The target is S-adenosylmethionine decarboxylase proenzyme from Salibacterium: MEYTTEGTHDIADFWGCSFSLLNDEHQLTTYIKEAAAKAGADVLSVQSHHFDPQGVTVLAMLSESHMSIHTYPEKGFCGIDCYTCGASIDSGAAVAHLKACLAPSGIQRRLLNRGTGDIVESEGVS

The starting design is an 82-residue minibinder: GRPLSPEEQKRELERRLREETPEDLRFAAKFDPDVDVNDLDSLLRVLQVLIGSEDPEARQVAARLYDARNAFEREARAAANQ

Modelled complex:
């Protein structure tokens, strides 16, 4: 079996999330584990931190790379990134799960393909 | 819709908060009697203290007022793009 250097970097900005959801470290950790499962990813470990007076970072190490969320509750904003290697991982399912959990009113999303000699943005993301 | 100037946005948000969240503004006023809850800059200073409070009601008041400001800013941005 031969592995490639190809990977997909799915980045999403969520706007209009509620302060309370974005400031809840335990709930966000649960959401990111669920999102990883929806993507078909195997979670190896999770780290999280709640900043004073608000804001959360969650980092999930996956067998296939990583997933993270960084929140700014005072702005109703969070940044999500999911780097996956391998065709069996569906990062779109992870982003969709986080969208359902966090109920943003606006999303900007870019999907980048990398490891092929150039970094290329994919078409057709919502 | 034409975009509101920064001063118009401030006044409109202040009006919106008085109309939609009067109880939360009264809570903030009790917290610091020197704060003018009808002035957005003064209110935002108090919200930073409320969000760090041990009192869950204070934290919820701050969260709701931040949510209202953030919703207004998104509404204003959307209007500017039309």

The site includes target W15, S18, F19, P53, E74, K75 and S105. The binder meets it with I51 on helix 3 and with A63, Y66, D67, R69, N70 and R74 on helix 4. All structures and binding outcomes here are computed, not measured. Each step modifies the best design so far, called the baseline, and every change is to the binder.

Problem 1. Does the R74H variant bind worse than the baseline?

Solution. No, the two are predicted to be comparable, so the baseline stays. On helix 4, arginine rests against target W15 and hydrogen-bonds to S105. Histidine keeps a bond to S105 and leans on that residue instead, suggesting that this W15 contact is dispensable.

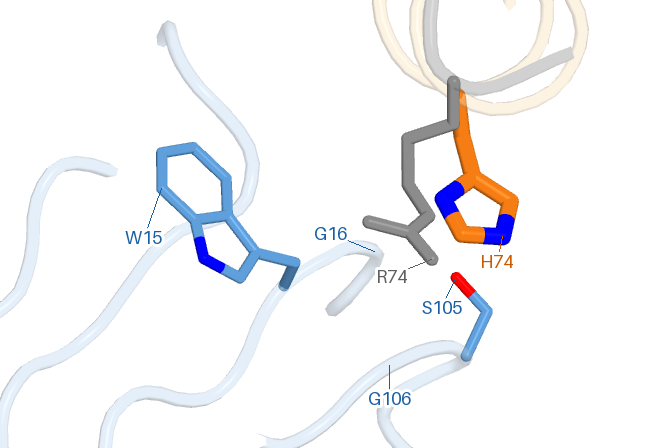
R74H near target W15, G16, S105 and G106, with the old side chain gray, the new one orange and the target blue. Here and below, any dashes link polar atoms that lie close in one sampled model; the discussion ignores those that don't recur across predictions.

Problem 2. What is the expected affinity change for D67N?

Solution. A large decrease, and the change is dropped. Binder D67 touches target S18 and hydrogen-bonds to the F19 backbone. Asparagine is similar in size but neutral, and yields no reliable docked structure. The carboxylate may be needed as a strong acceptor for the backbone NH.

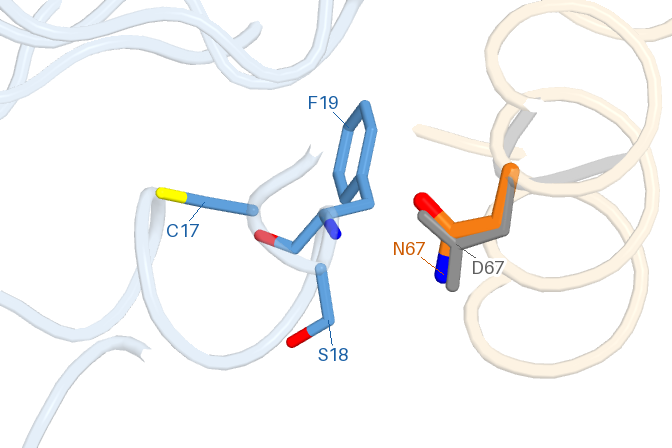
D67N laid onto the earlier pose, beside target C17, S18 and F19.

Problem 3. What does A63M do to affinity?

Solution. It lowers predicted affinity, so alanine stays. Binder A63 sits against the ring of target F19. With methionine, the binder cannot be placed with confidence, perhaps because the longer side chain has no room.

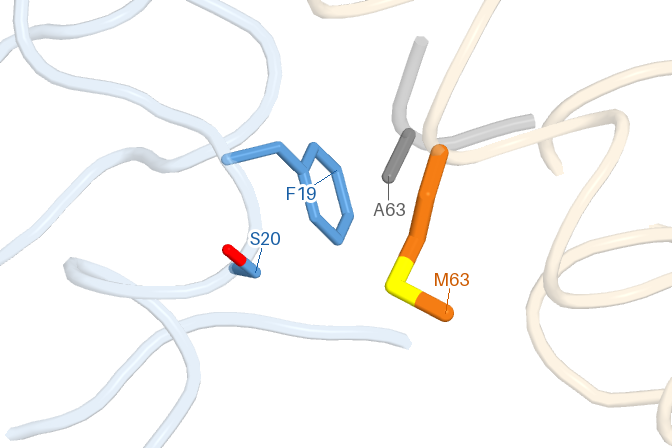
A63M beside target F19 and S20.

Problem 4. What happens to binding with R69K?

Solution. It is predicted to improve, and K69 joins the baseline. Both side chains hydrogen-bond to the backbone of target E74 and lie near the like charge of K75. Elsewhere, binder Q48 comes to rest on target P53, while binder N70 loses its bond to the E74 backbone. The slimmer lysine may let the interface settle differently.

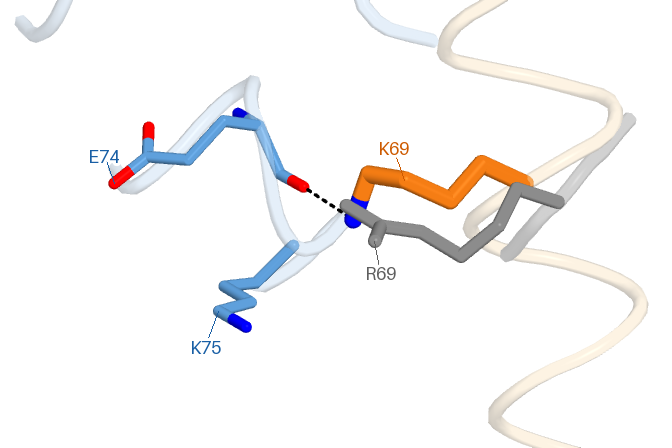
R69K beside target E74 and K75.

Problem 5. How does R74A alter recognition of the target?

Solution. Modelled recognition improves, and A74 is carried forward. Alanine gives up arginine's contacts with target W15 and S105, only grazing G16 and S105. Meanwhile, binder Q48 trades its contact with target P53 for a hydrogen bond to Q54. Removing bulk, which histidine largely retained, may allow a better overall fit.

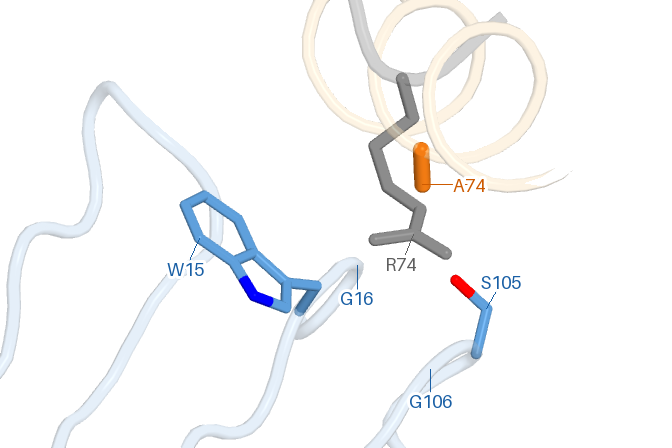
R74A near target W15, G16, S105 and G106.

Problem 6. Is the Q48S variant a weaker binder than the baseline?

Solution. Yes, it is predicted to be weaker, and Q48 stays. From helix 3, glutamine reaches target Q54 with a hydrogen bond. Serine only brushes P53 and is probably too short to replace that bond.

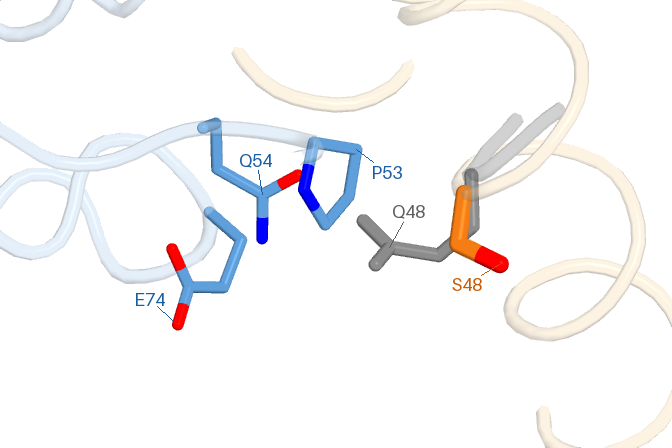
Q48S near target P53, Q54 and E74.

Problem 7. What affinity change is expected from I51V together with A79L?

Solution. A predicted increase, and both enter the baseline. Like isoleucine, the smaller valine nestles against target F19 and P53. Position 79, on helix 4, has no lasting target contact with either side chain. The contacts do not explain the gain, and neither change can be credited alone.

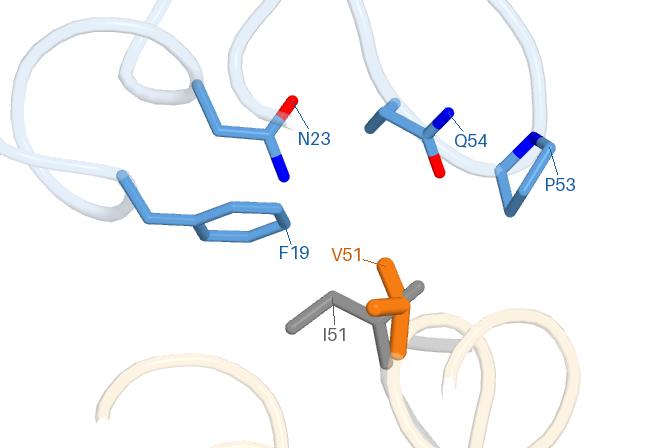
I51V among target F19, N23, P53 and Q54.

Problem 8. What does K69R do to affinity?

Solution. It lowers computed affinity, so lysine stays. Arginine again bonds to the target E74 backbone and sits near K75, just as lysine does. This agrees with step 4, though the unchanged contacts leave the preference unexplained.

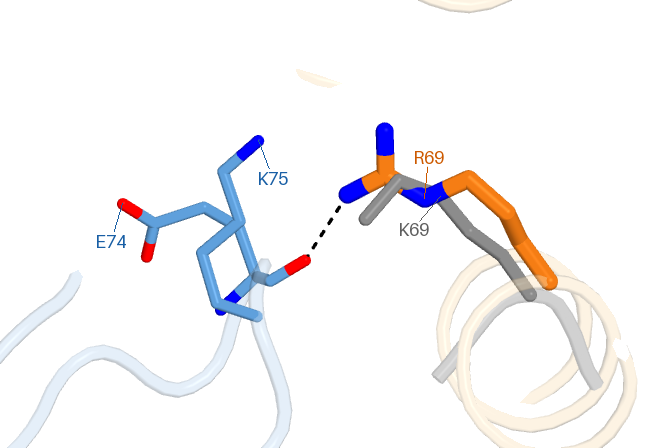
K69R beside target E74 and K75.

Problem 9. What happens to binding with Q48T?

Solution. It weakens in the model, and the baseline stands. Threonine lies against target P53 but loses glutamine's hydrogen bond to Q54. As with serine, a short hydroxyl side chain seems to lack the reach.

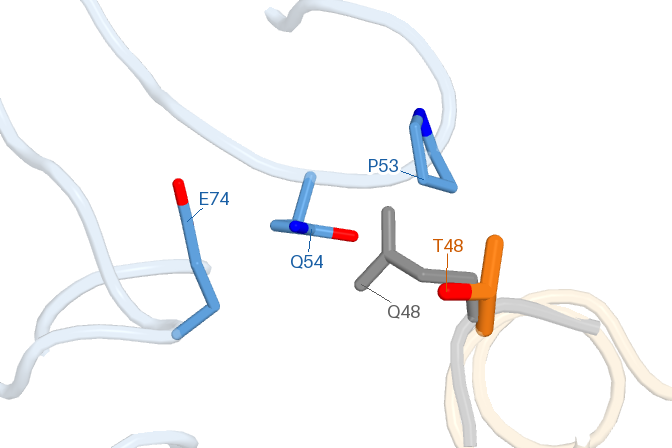
Q48T near target P53, Q54 and E74.

Problem 10. How does K69N alter recognition?

Solution. Predicted recognition worsens sharply, so K69 remains. Asparagine hardly reaches target E74, forfeiting the backbone bond, and binder Q48 loses its bond to target Q54. Lysine's reach apparently outweighs any repulsion from target K75.

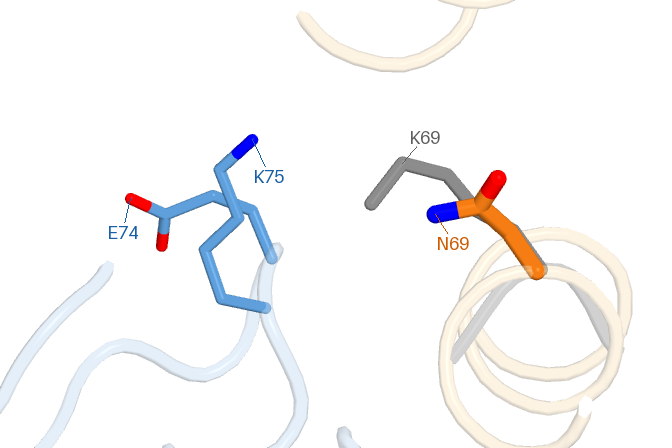
K69N beside target E74 and K75.

Problem 11. Does the S42D variant bind worse than the baseline?

Solution. No, predicted binding is about equal, and S42 stays. Neither side chain at this helix 3 position makes a steady target contact. Binder K69 is no longer close to target K75, but separating those charges brings no evident benefit.

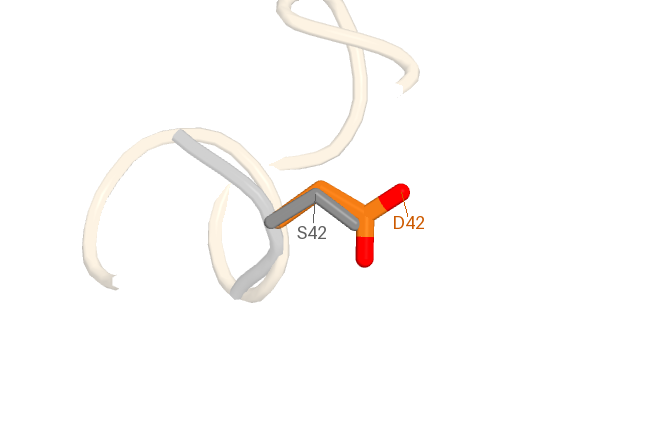
S42D, with no target residue close enough to draw.

Problem 12. What is the expected affinity change for N70D with R77E?

Solution. A large decrease, and neither is kept. In the current baseline, binder N70 hydrogen-bonds to the target P73 backbone and lies against K75 and G76, while binder R77, also on helix 4, rests on W15. The variant has no dependable pose. Aspartate cannot donate a bond to a backbone carbonyl, and glutamate is less suited to an aromatic face, so either or both could be responsible.

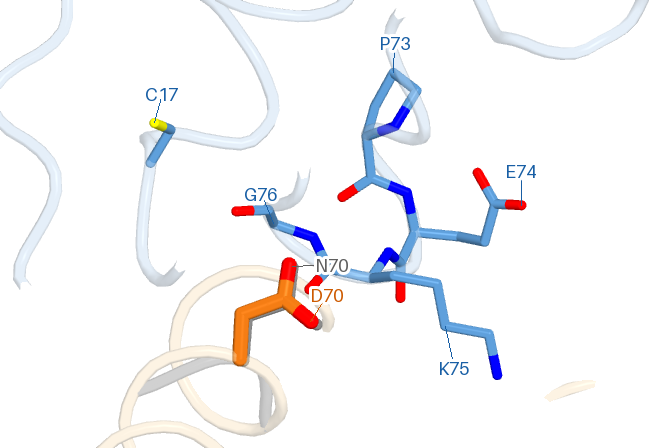
N70D laid onto the earlier pose, near target C17, P73, E74, K75 and G76.

Problem 13. What do Y66M and R77W together do to affinity?

Solution. They greatly lower predicted affinity, and both are dropped. Binder M66 touches target F19 and E74, as tyrosine does. Binder W77 keeps the contact with target W15 and adds G106 and Q108, while binder K69 is no longer near target K75. Losing the tyrosine ring or adding bulk at 77 may spoil the fit, but the contacts cannot say which.

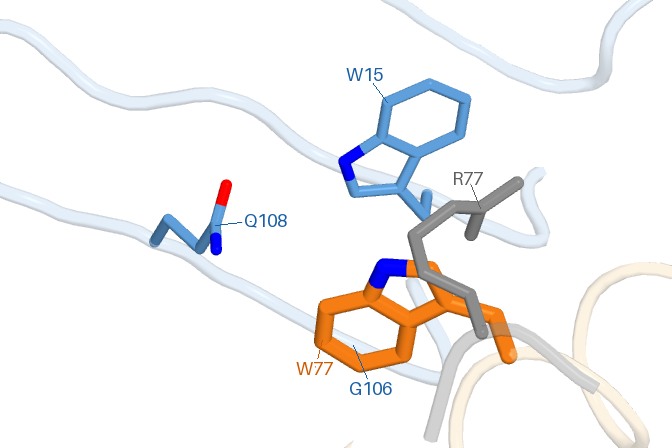
R77W beside target W15, G106 and Q108.

Problem 14. What happens to binding with R77Q?

Solution. It is predicted to weaken, so R77 stays. Glutamine loses the contact with target W15 and finds no steady replacement. Arginine's long, positively charged side chain may suit the indole ring, and none of the replacements tried offers that combination.

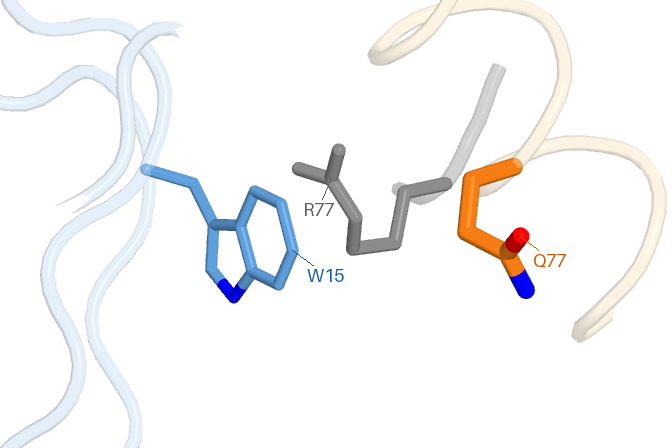
R77Q near target W15.

Problem 15. How does D67S alter recognition?

Solution. Modelled recognition becomes far worse, and D67 remains. Aspartate bonds to the target F19 backbone, whereas the serine variant settles into no trustworthy arrangement. Together with D67N, this suggests that polarity alone cannot stand in for the carboxylate.

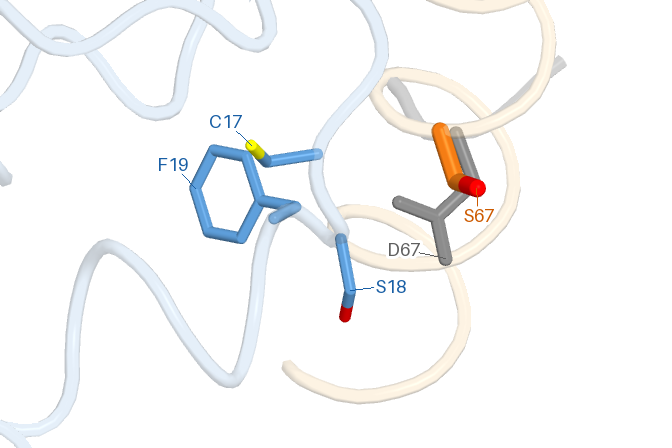
D67S laid onto the earlier pose, beside target C17, S18 and F19.

Problem 16. Is the N70V variant a weaker binder than the baseline?

Solution. Yes, much weaker by prediction, so N70 stays. Valine still touches target K75 and G76 but cannot bond to the P73 backbone. Binder Q48 and K69 also lose their hydrogen bonds, and K69 leaves target K75, although binder D67 regains contact with target S18. Asparagine's amide, a donor that both valine and aspartate lack, may hold the interface in register.

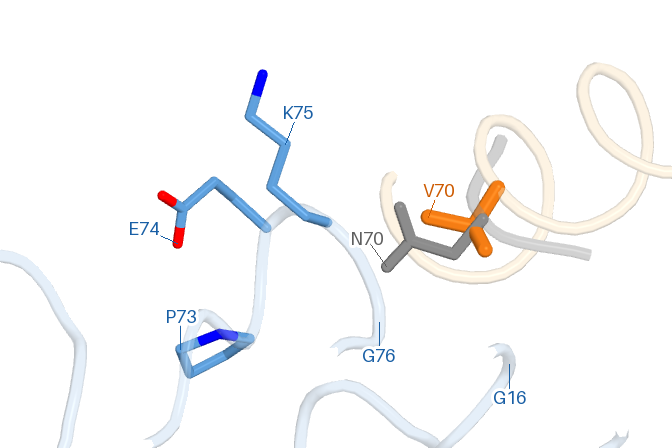
N70V among target G16, P73, E74, K75 and G76.

Problem 17. What is the expected affinity change for V51T?

Solution. A decrease, and V51 is retained. Threonine has valine's shape and still meets target F19 and P53, but its hydroxyl probably suits these nonpolar neighbours poorly. The bond from binder Q48 to target Q54 disappears, as does binder A63's contact with target F19.

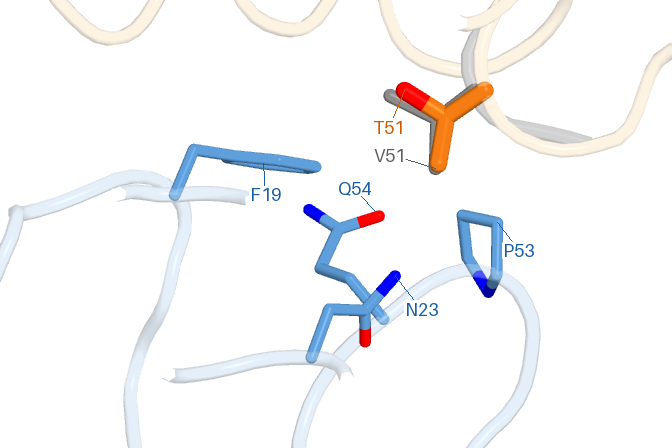
V51T among target F19, N23, P53 and Q54.

The best design carries I51V, R69K, R74A and A79L, and is predicted to bind far better than the start, with a confidently modelled interface: GRPLSPEEQKRELERRLREETPEDLRFAAKFDPDVDVNDLDSLLRVLQVLVGSEDPEARQVAARLYDAKNAFEAEARALANQ

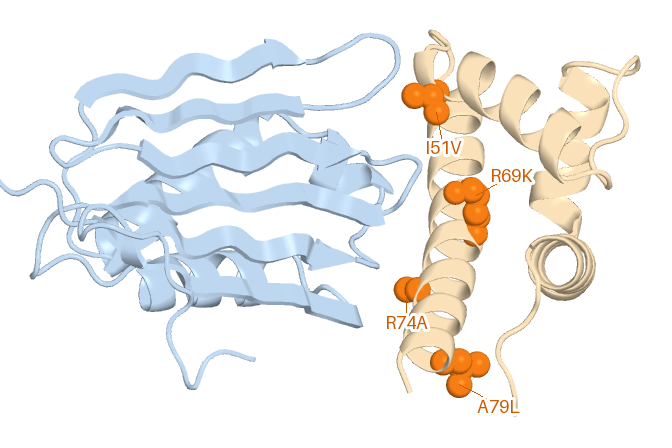
The final complex, with the target pale blue, the binder pale orange and the side chains that differ from the start as orange spheres.

Against this target, the predictions favor a close nonpolar fit around F19, supplied by binder V51, a small A63 and Y66, though valine's advantage over isoleucine and the tyrosine's role are never tested alone. They also favor hydrogen bonds to the target backbone: a carboxylate at binder 67 for F19, lysine at 69 for E74 and asparagine at 70 for P73. Binder 48 does best with a glutamine that reaches target Q54, binder 77 with an arginine on target W15, and binder 74 with a small alanine.

The predictions argue against bulk at 63, a hydroxyl at 51, a neutral residue at 67, valine at 70, shorter side chains at 48, 69 or 77, and arginine in place of lysine at 69.